# Shaping a minibinder against a Fundidesulfovibrio protein

The target is a carboxymuconolactone decarboxylase-like domain-containing protein from Fundidesulfovibrio.

Target sequence: MAEDRIEAGRAVLASLDPGNEAMLRQAFDQTAPGMTEMILGFFGDVYARPGLPLRERMLVTLAALAALGHAQPQIAAHVKNALNVGLTREEIAEVFMQVSGYAGFPAALNALATARAVFEQDS

Starting binder sequence: SVSFLRLMRENKDNPEFTQAYFDLIQGFARGEDGEAREEFKAVLRKVGLSDEEAEEVVRQALDFLDRVINGRPPQ

Co-folded model of the target and the binder:
């Protein structure tokens, strides 16, 4: 029986941080109605699949965002999510260091600076 | 027939529920989820579930978490 993609995504997003959905709705429900549901659907369609553990999915997510070179708010949110699911600061830094060889040093350095700022807020 | 995912939808604006679920995830990931399971059941009872219903929702939640966190296919 197929599960509801929106509800599965809600459960995934809450497992990363309990405030994630509320933050998205506060930021975007007025400006872009339906955007939060699209994001929930994505998490349900992809993150709730078997075959790749959550921590590995977080590594892929961090690398992809870093490679864009300009997604610092999304990098910051997902660095926090990655810490919540058990990635270490060292593992997160290794991801962004590796990105330098494929997306260039400016993108990697932007991601590392963003991660450093999140680490300084984390106790 | 109770449903973990339906309860997630119904309680999306309930911070106590969402925090209890997050605590269950943390306990599950550490292999030390007994206290978090009891706290989650207590929140489930507050939103109207019987003890039996709360046990079933916990089972469904743990099955979901095994798929998401460990990448395992559903049974």
């Amino acid at each position: 029986m197929a599960e509801d993609r929106i509800e599965a995504g809600r459960a995934v997003l809450a497992s990363l941080d309990p405030g994630n959905e509320a933050m998205l709705r506060q930021a975007f429900d007025q400006t872009a109605p339906g955007m939060t549901e699209m994001i929930l659907g994505f998490f349900g369609d992809v993150y709730a699949r078997p075959g790749l553990p959550l921590r590995e999915r977080m590594l892929v997510t961090l690398a992809a965002l870093a490679a864009l070179g300009h997604a610092q708010p999304q990098i910051a949110a997902h660095v926090k999510n990655a810490l919540n699911v058990g990635l270490t600061r060292e593992e997160i830094a290794e991801v962004f260091m590796q990105v330098s060889g494929y997306a260039g040093f400016p993108a990697a350095l932007n991601a590392l600076a963003t991660a450093r700022a999140v680490f300084e807020q984390d106790s | 027939s109770v449903s973990f995912l339906r309860l997630m939808r119904e309680n999306k604006d309930n911070p106590e529920f969402t925090q209890a679920y997050f605590d269950l995830i943390q306990g599950f990931a550490r292999g030390e989820d007994g206290e978090a399971r009891e706290e989650f059941k207590a929140v489930l009872r507050k939103v109207g579930l019987s003890d039996e219903e709360a046990e079933e929702v916990v089972r469904q939640a743990l099955d979901f978490l095994d798929r998401v966190i460990n990448g395992r296919p559903p049974q």

All structures and binding outcomes here are computed predictions, not measurements.

## 1. F64→Y

Here is the call for F64→Y: predicted binding is far below that of the starting design, our first baseline. On binder helix 4, F64 rests against target A8, A11, V12 and A48. Tyrosine adds only a hydroxyl, yet the candidate cannot be placed reliably on the target. This nonpolar patch may offer the hydroxyl no partner. F64 stays.

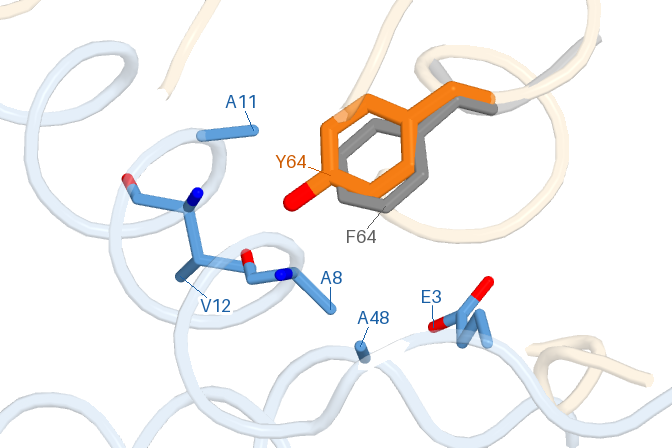
F64→Y overlaid on the earlier pose, with the old side chain gray, the new one orange, and target residues including A8, A11, V12 and A48 blue. Dashes in these pictures mark polar contacts in a single prediction; a bond that most other predictions lack is treated as absent in the text.

## 2. R9→Q/F22→V/R67→H/I69→M

Against the baseline, the R9→Q/F22→V/R67→H/I69→M candidate loses heavily on predicted affinity and is dropped. Beforehand, binder F22 covers target S15 through P18 and N84, while binder R9, R67 and I69 hydrogen-bond with target E7, A48 and L54, respectively. No dependable pose emerges afterward. Valine may be too small to stand in for the ring, but no single replacement can be blamed.

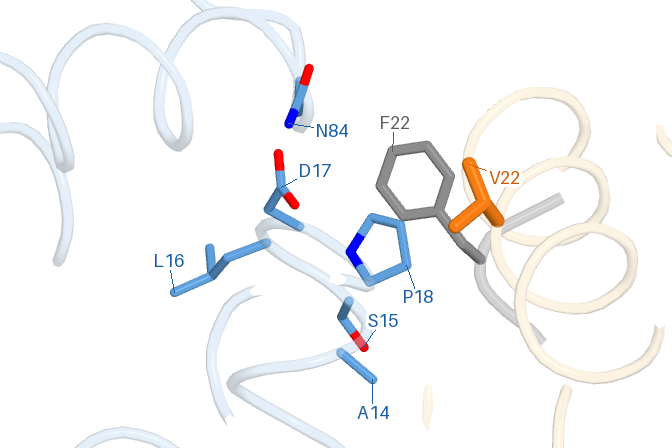
F22→V beside target A14 through P18 and N84.

## 3. Q19→F/I25→Q

Q19→F/I25→Q on the binder: predicted binding is up sharply on the baseline. On helix 2, Q19 only grazes target P18, whereas F19 lies against it. Binder Q25 keeps isoleucine's contact with target S15 and adds a hydrogen bond to its backbone, which a hydrocarbon side chain cannot do. This candidate alone cannot divide the credit, and both replacements carry forward.

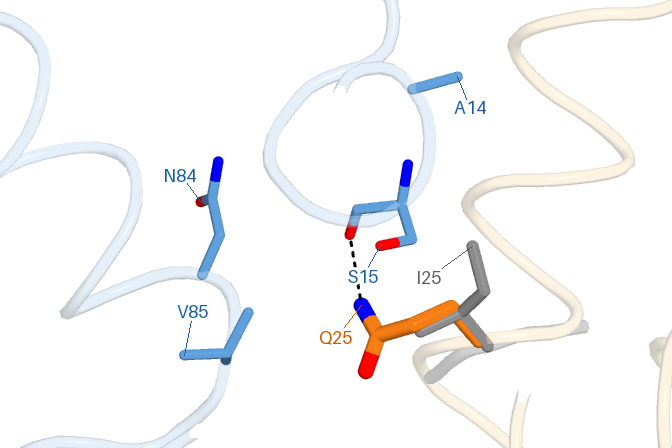
I25→Q with target A14, S15, N84 and V85.

## 4. G71→V

The call for G71→V is a steep fall in modelled binding. G71, in a binder loop, makes a backbone hydrogen bond with target G51. Valine instead leans on target L54, and the backbone bond between binder V68 and that leucine also disappears. Glycine allows backbone angles that branched valine resists, so the loop plausibly needs that freedom. G71 is kept.

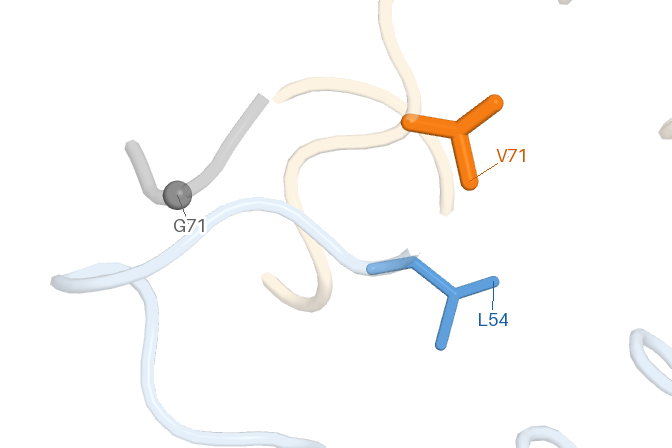
G71→V near target L54, with the old binder overlaid on the new pose.

## 5. F64→K/L65→D

Set against the baseline, F64→K/L65→D loses badly on computed affinity and is discarded. Binder F64 had covered target A8, A11 and V12, with binder L65 just brushing target S15; the candidate has no trustworthy pose. Putting charges beside a nonpolar surface is probably costly, although aspartate could also unsettle the binder's helix.

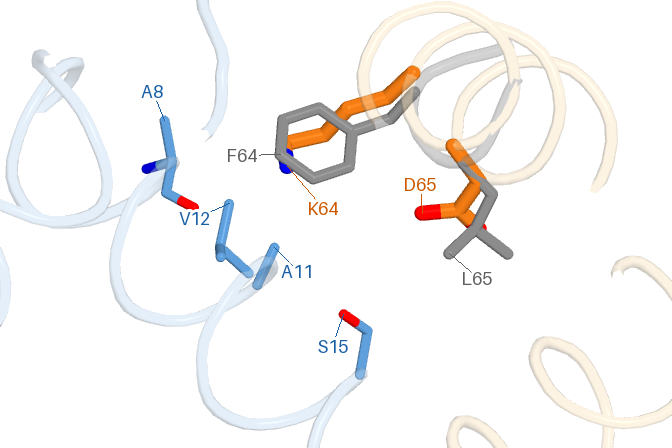
F64→K/L65→D overlaid on the earlier pose, with target A8, A11, V12 and S15.

## 6. F22→L/Q26→N

F22→L/Q26→N on the binder: expected binding is far below the baseline, which stands. Binder F22 spans target S15 through P18 and N84, and binder Q26 hydrogen-bonds to that asparagine's backbone. With both side chains smaller, the binder's placement becomes uncertain. Lost ring surface, shorter amide reach or both could be responsible.

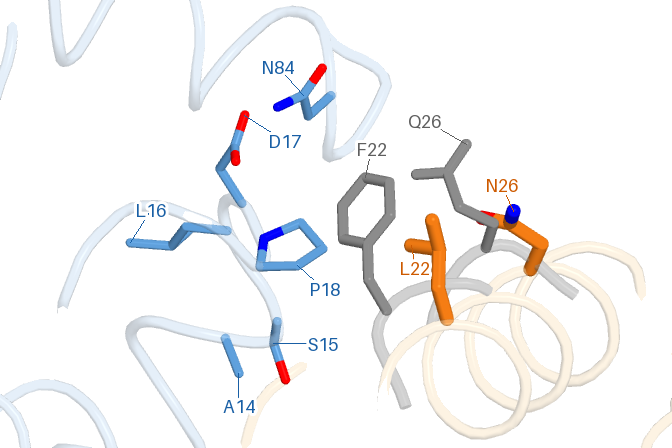
F22→L/Q26→N facing target A14 through P18 and N84.

## 7. F64→W

Here is the call for F64→W: predicted binding is down by a wide margin. Tryptophan still meets target A8 and A11, but touches A48 in place of V12. Binder M8 loses target R10, and binder Y21 shifts its hydrogen bond from target A11 to S15. The larger ring seems to disturb its neighbors. Together with the tyrosine result, this suggests a close fit around F64, which remains.

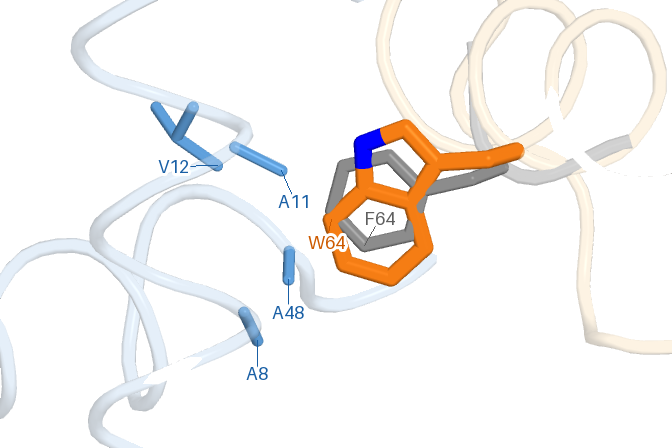
F64→W among target A8, A11, V12 and A48.

## 8. F19→Q

Against the baseline, the F19→Q candidate wins on predicted affinity and takes its place. Both side chains rest on target P18, so the contacts do not explain the gain. The reversal is informative, though: this binder differs from the start only by I25→Q, which therefore earns the credit for the improvement in candidate 3.

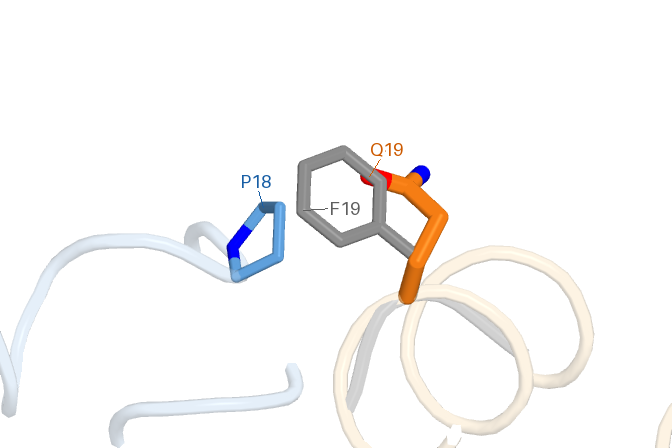
F19→Q next to target P18.

## 9. R67→Q

R67→Q on the binder: computed binding is about level with the baseline. Although R67 bonded to the backbone of target A48 in the starting design, it now has no persistent target contact, and glutamine makes none either. That fits a position contributing little. R67 stays.

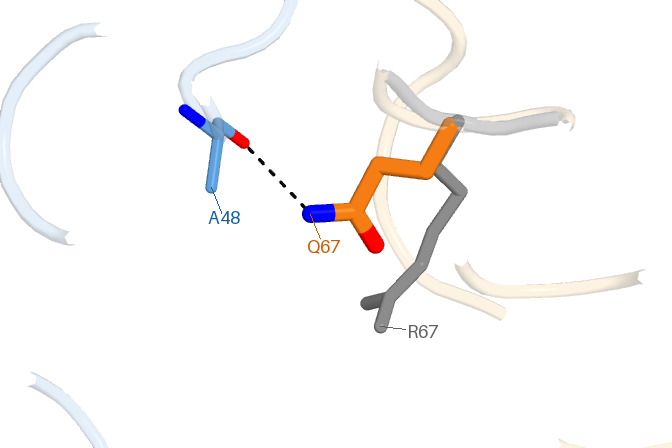
R67→Q shown with target A48.

## 10. A29→R

For A29→R, the call is that predicted binding is up. Alanine, on binder helix 2, has no lasting contact with the target. Arginine reaches target V85, lies against it and hydrogen-bonds to the backbones of target N84 and V85. Its length and hydrogen-bond donors appear well suited to these carbonyls. R29 joins the baseline.

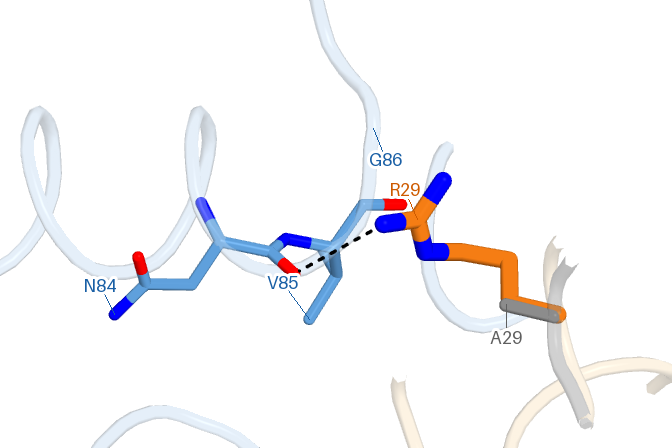
A29→R with target N84, V85 and G86.

## 11. T18→A/F22→Y

Compared with the baseline, T18→A/F22→Y roughly ties on modelled affinity. Binder A18 touches target P18 as threonine did, and binder Y22 keeps phenylalanine's partners, so this site apparently accepts a hydroxyl. Binder Y21 loses its hydrogen bond to target A11 without evident net cost. The pair is not adopted here.

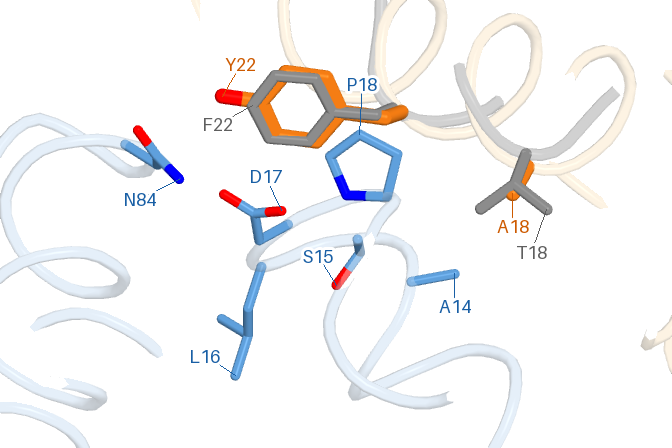
T18→A/F22→Y alongside target A14 through P18 and N84.

## 12. T18→A/F22→Y/Q25→A/R72→L

T18→A/F22→Y/Q25→A/R72→L on the binder: predicted binding is up on the baseline, and all four carry forward. Positions 18 and 22 keep their contacts, and L72, like arginine, only skims target P50. Binder A25 still touches target S15 but gives up glutamine's hydrogen bond to its backbone. Binder R29 now bonds there, releasing its bonds to target N84 and V85, and binder V68 regains target V12.

Since the first two replacements tied on their own, the gain presumably involves Q25→A, R72→L or both. Perhaps the small alanine makes room for R29, but no candidate isolates this.

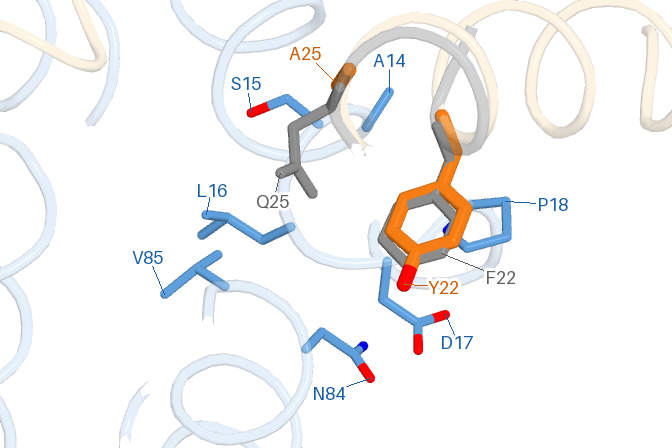
F22→Y/Q25→A with target A14 through P18, N84 and V85.

## 13. K12→L

Here is the call for K12→L: expected binding is down. K12, in a binder loop, rests on target R10 near the like charge of target R25. Leucine removes that charge and adds contact with target A14, which sounds helpful. However, binder M8 loses target R10 and binder Q19 loses target P18, possibly outweighing the local gain. K12 is retained.

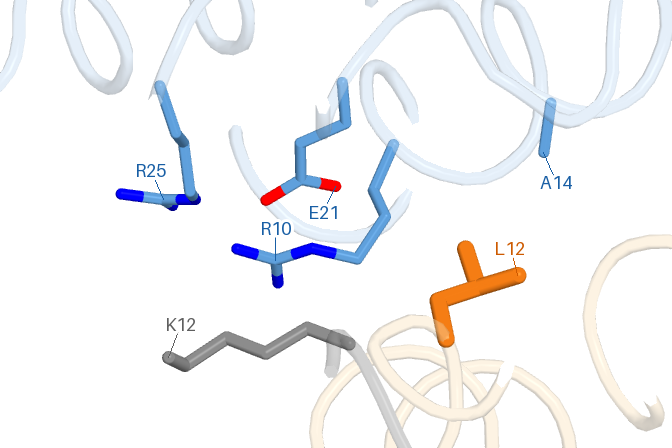
K12→L amid target R10, A14, E21 and R25.

## 14. P73→A

Against the baseline, the P73→A candidate about ties on predicted affinity. Either residue in this binder loop sits against target P50, suggesting that the contact does not need proline's rigid ring. The baseline keeps P73.

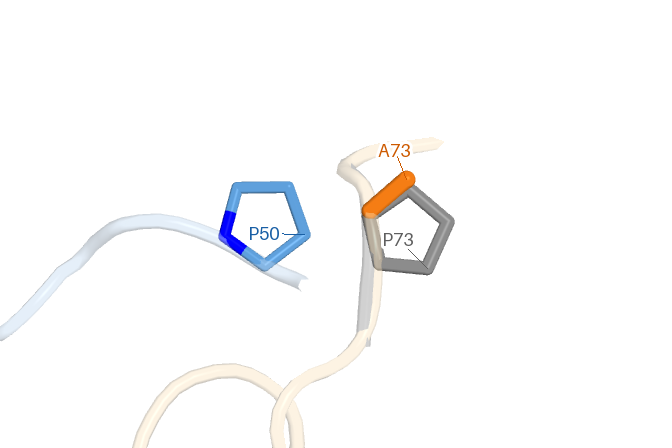
P73→A beside target P50.

## 15. L5→Y/K12→E/A18→D/F64→K

L5→Y/K12→E/A18→D/F64→K on the binder: modelled binding is below the baseline, so none is kept. Y5 extends leucine's contact with target E7 to D4 and A8, and binder E12 stays against target R10. Binder D18 trades packing on target P18 for a salt bridge with target R10, though near the negative target E21. Binder R9 gains a salt bridge with target E7.

Meanwhile, binder K64 loses phenylalanine's hold on target A8, A11 and V12. That loss is a likely cause, given the other results at position 64, but the four effects cannot be separated.

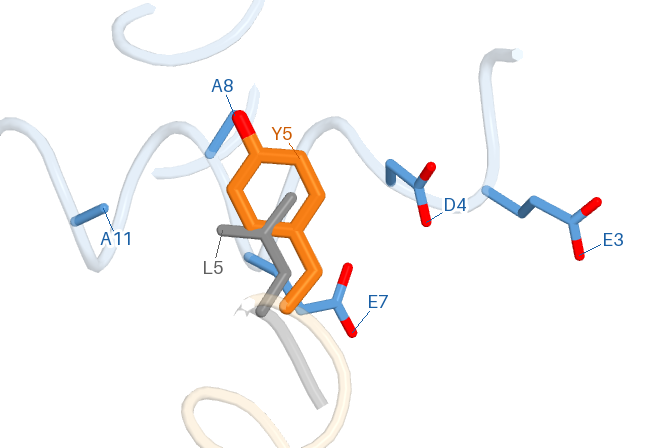
L5→Y with target E3, D4, E7, A8 and A11.

## 16. L65→A

The call for L65→A is essentially flat predicted binding. Leucine only brushes target S15, and alanine makes no stable contact. Binder R29 switches its hydrogen bonding from target S15 back to N84 and V85, hinting that either arrangement serves. L65 stays.

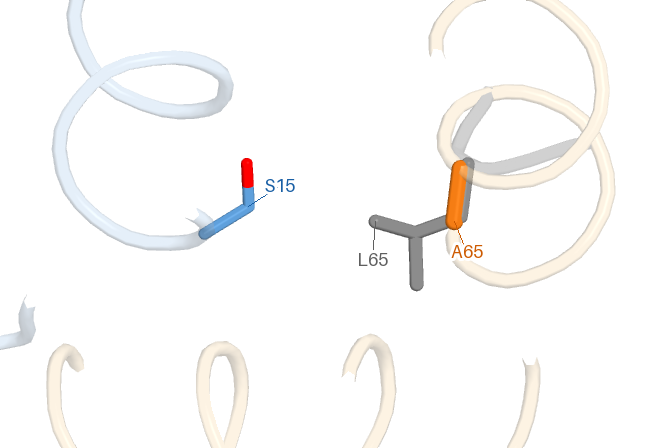
L65→A near target S15.

## The resulting design and what the target favors

The best design is candidate 12, with a confidently modelled interface and predicted binding far above the start. Its net replacements are T18→A/F22→Y/I25→A/A29→R/R72→L.

Final binder sequence: SVSFLRLMRENKDNPEFAQAYYDLAQGFRRGEDGEAREEFKAVLRKVGLSDEEAEEVVRQALDFLDRVINGLPPQ

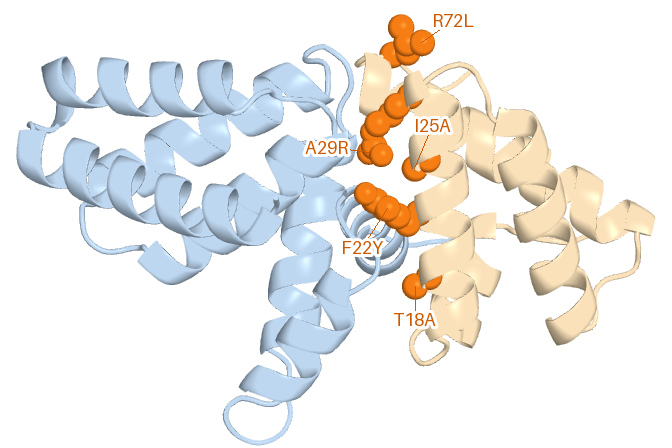
The whole final complex, with the target pale blue, the binder pale orange and side chains that differ from the start as orange spheres.

The predictions favor phenylalanine at binder position 64, against the nonpolar target A8, A11 and V12. At binder position 22, they accept phenylalanine or tyrosine across target S15 through P18 and N84. Binder F4, M8 and Y21 add packing around target A11, though they are never varied.

They also favor hydrogen bonds to the target's backbone: arginine at binder position 29 reaching target S15 or N84 and V85, glycine at binder 71 pairing with target G51, and possibly glutamine at binder 26. At binder 25, glutamine does far better than isoleucine, and alanine works alongside R29. Lysine is preferred to leucine at binder 12, while binder 65, 67 and 73 tolerate the single replacements tried.

The predictions argue against a larger, more polar or charged residue at binder 64, against valine at 71 and, less certainly, against shrinking the side chain at 22 to a nonaromatic one.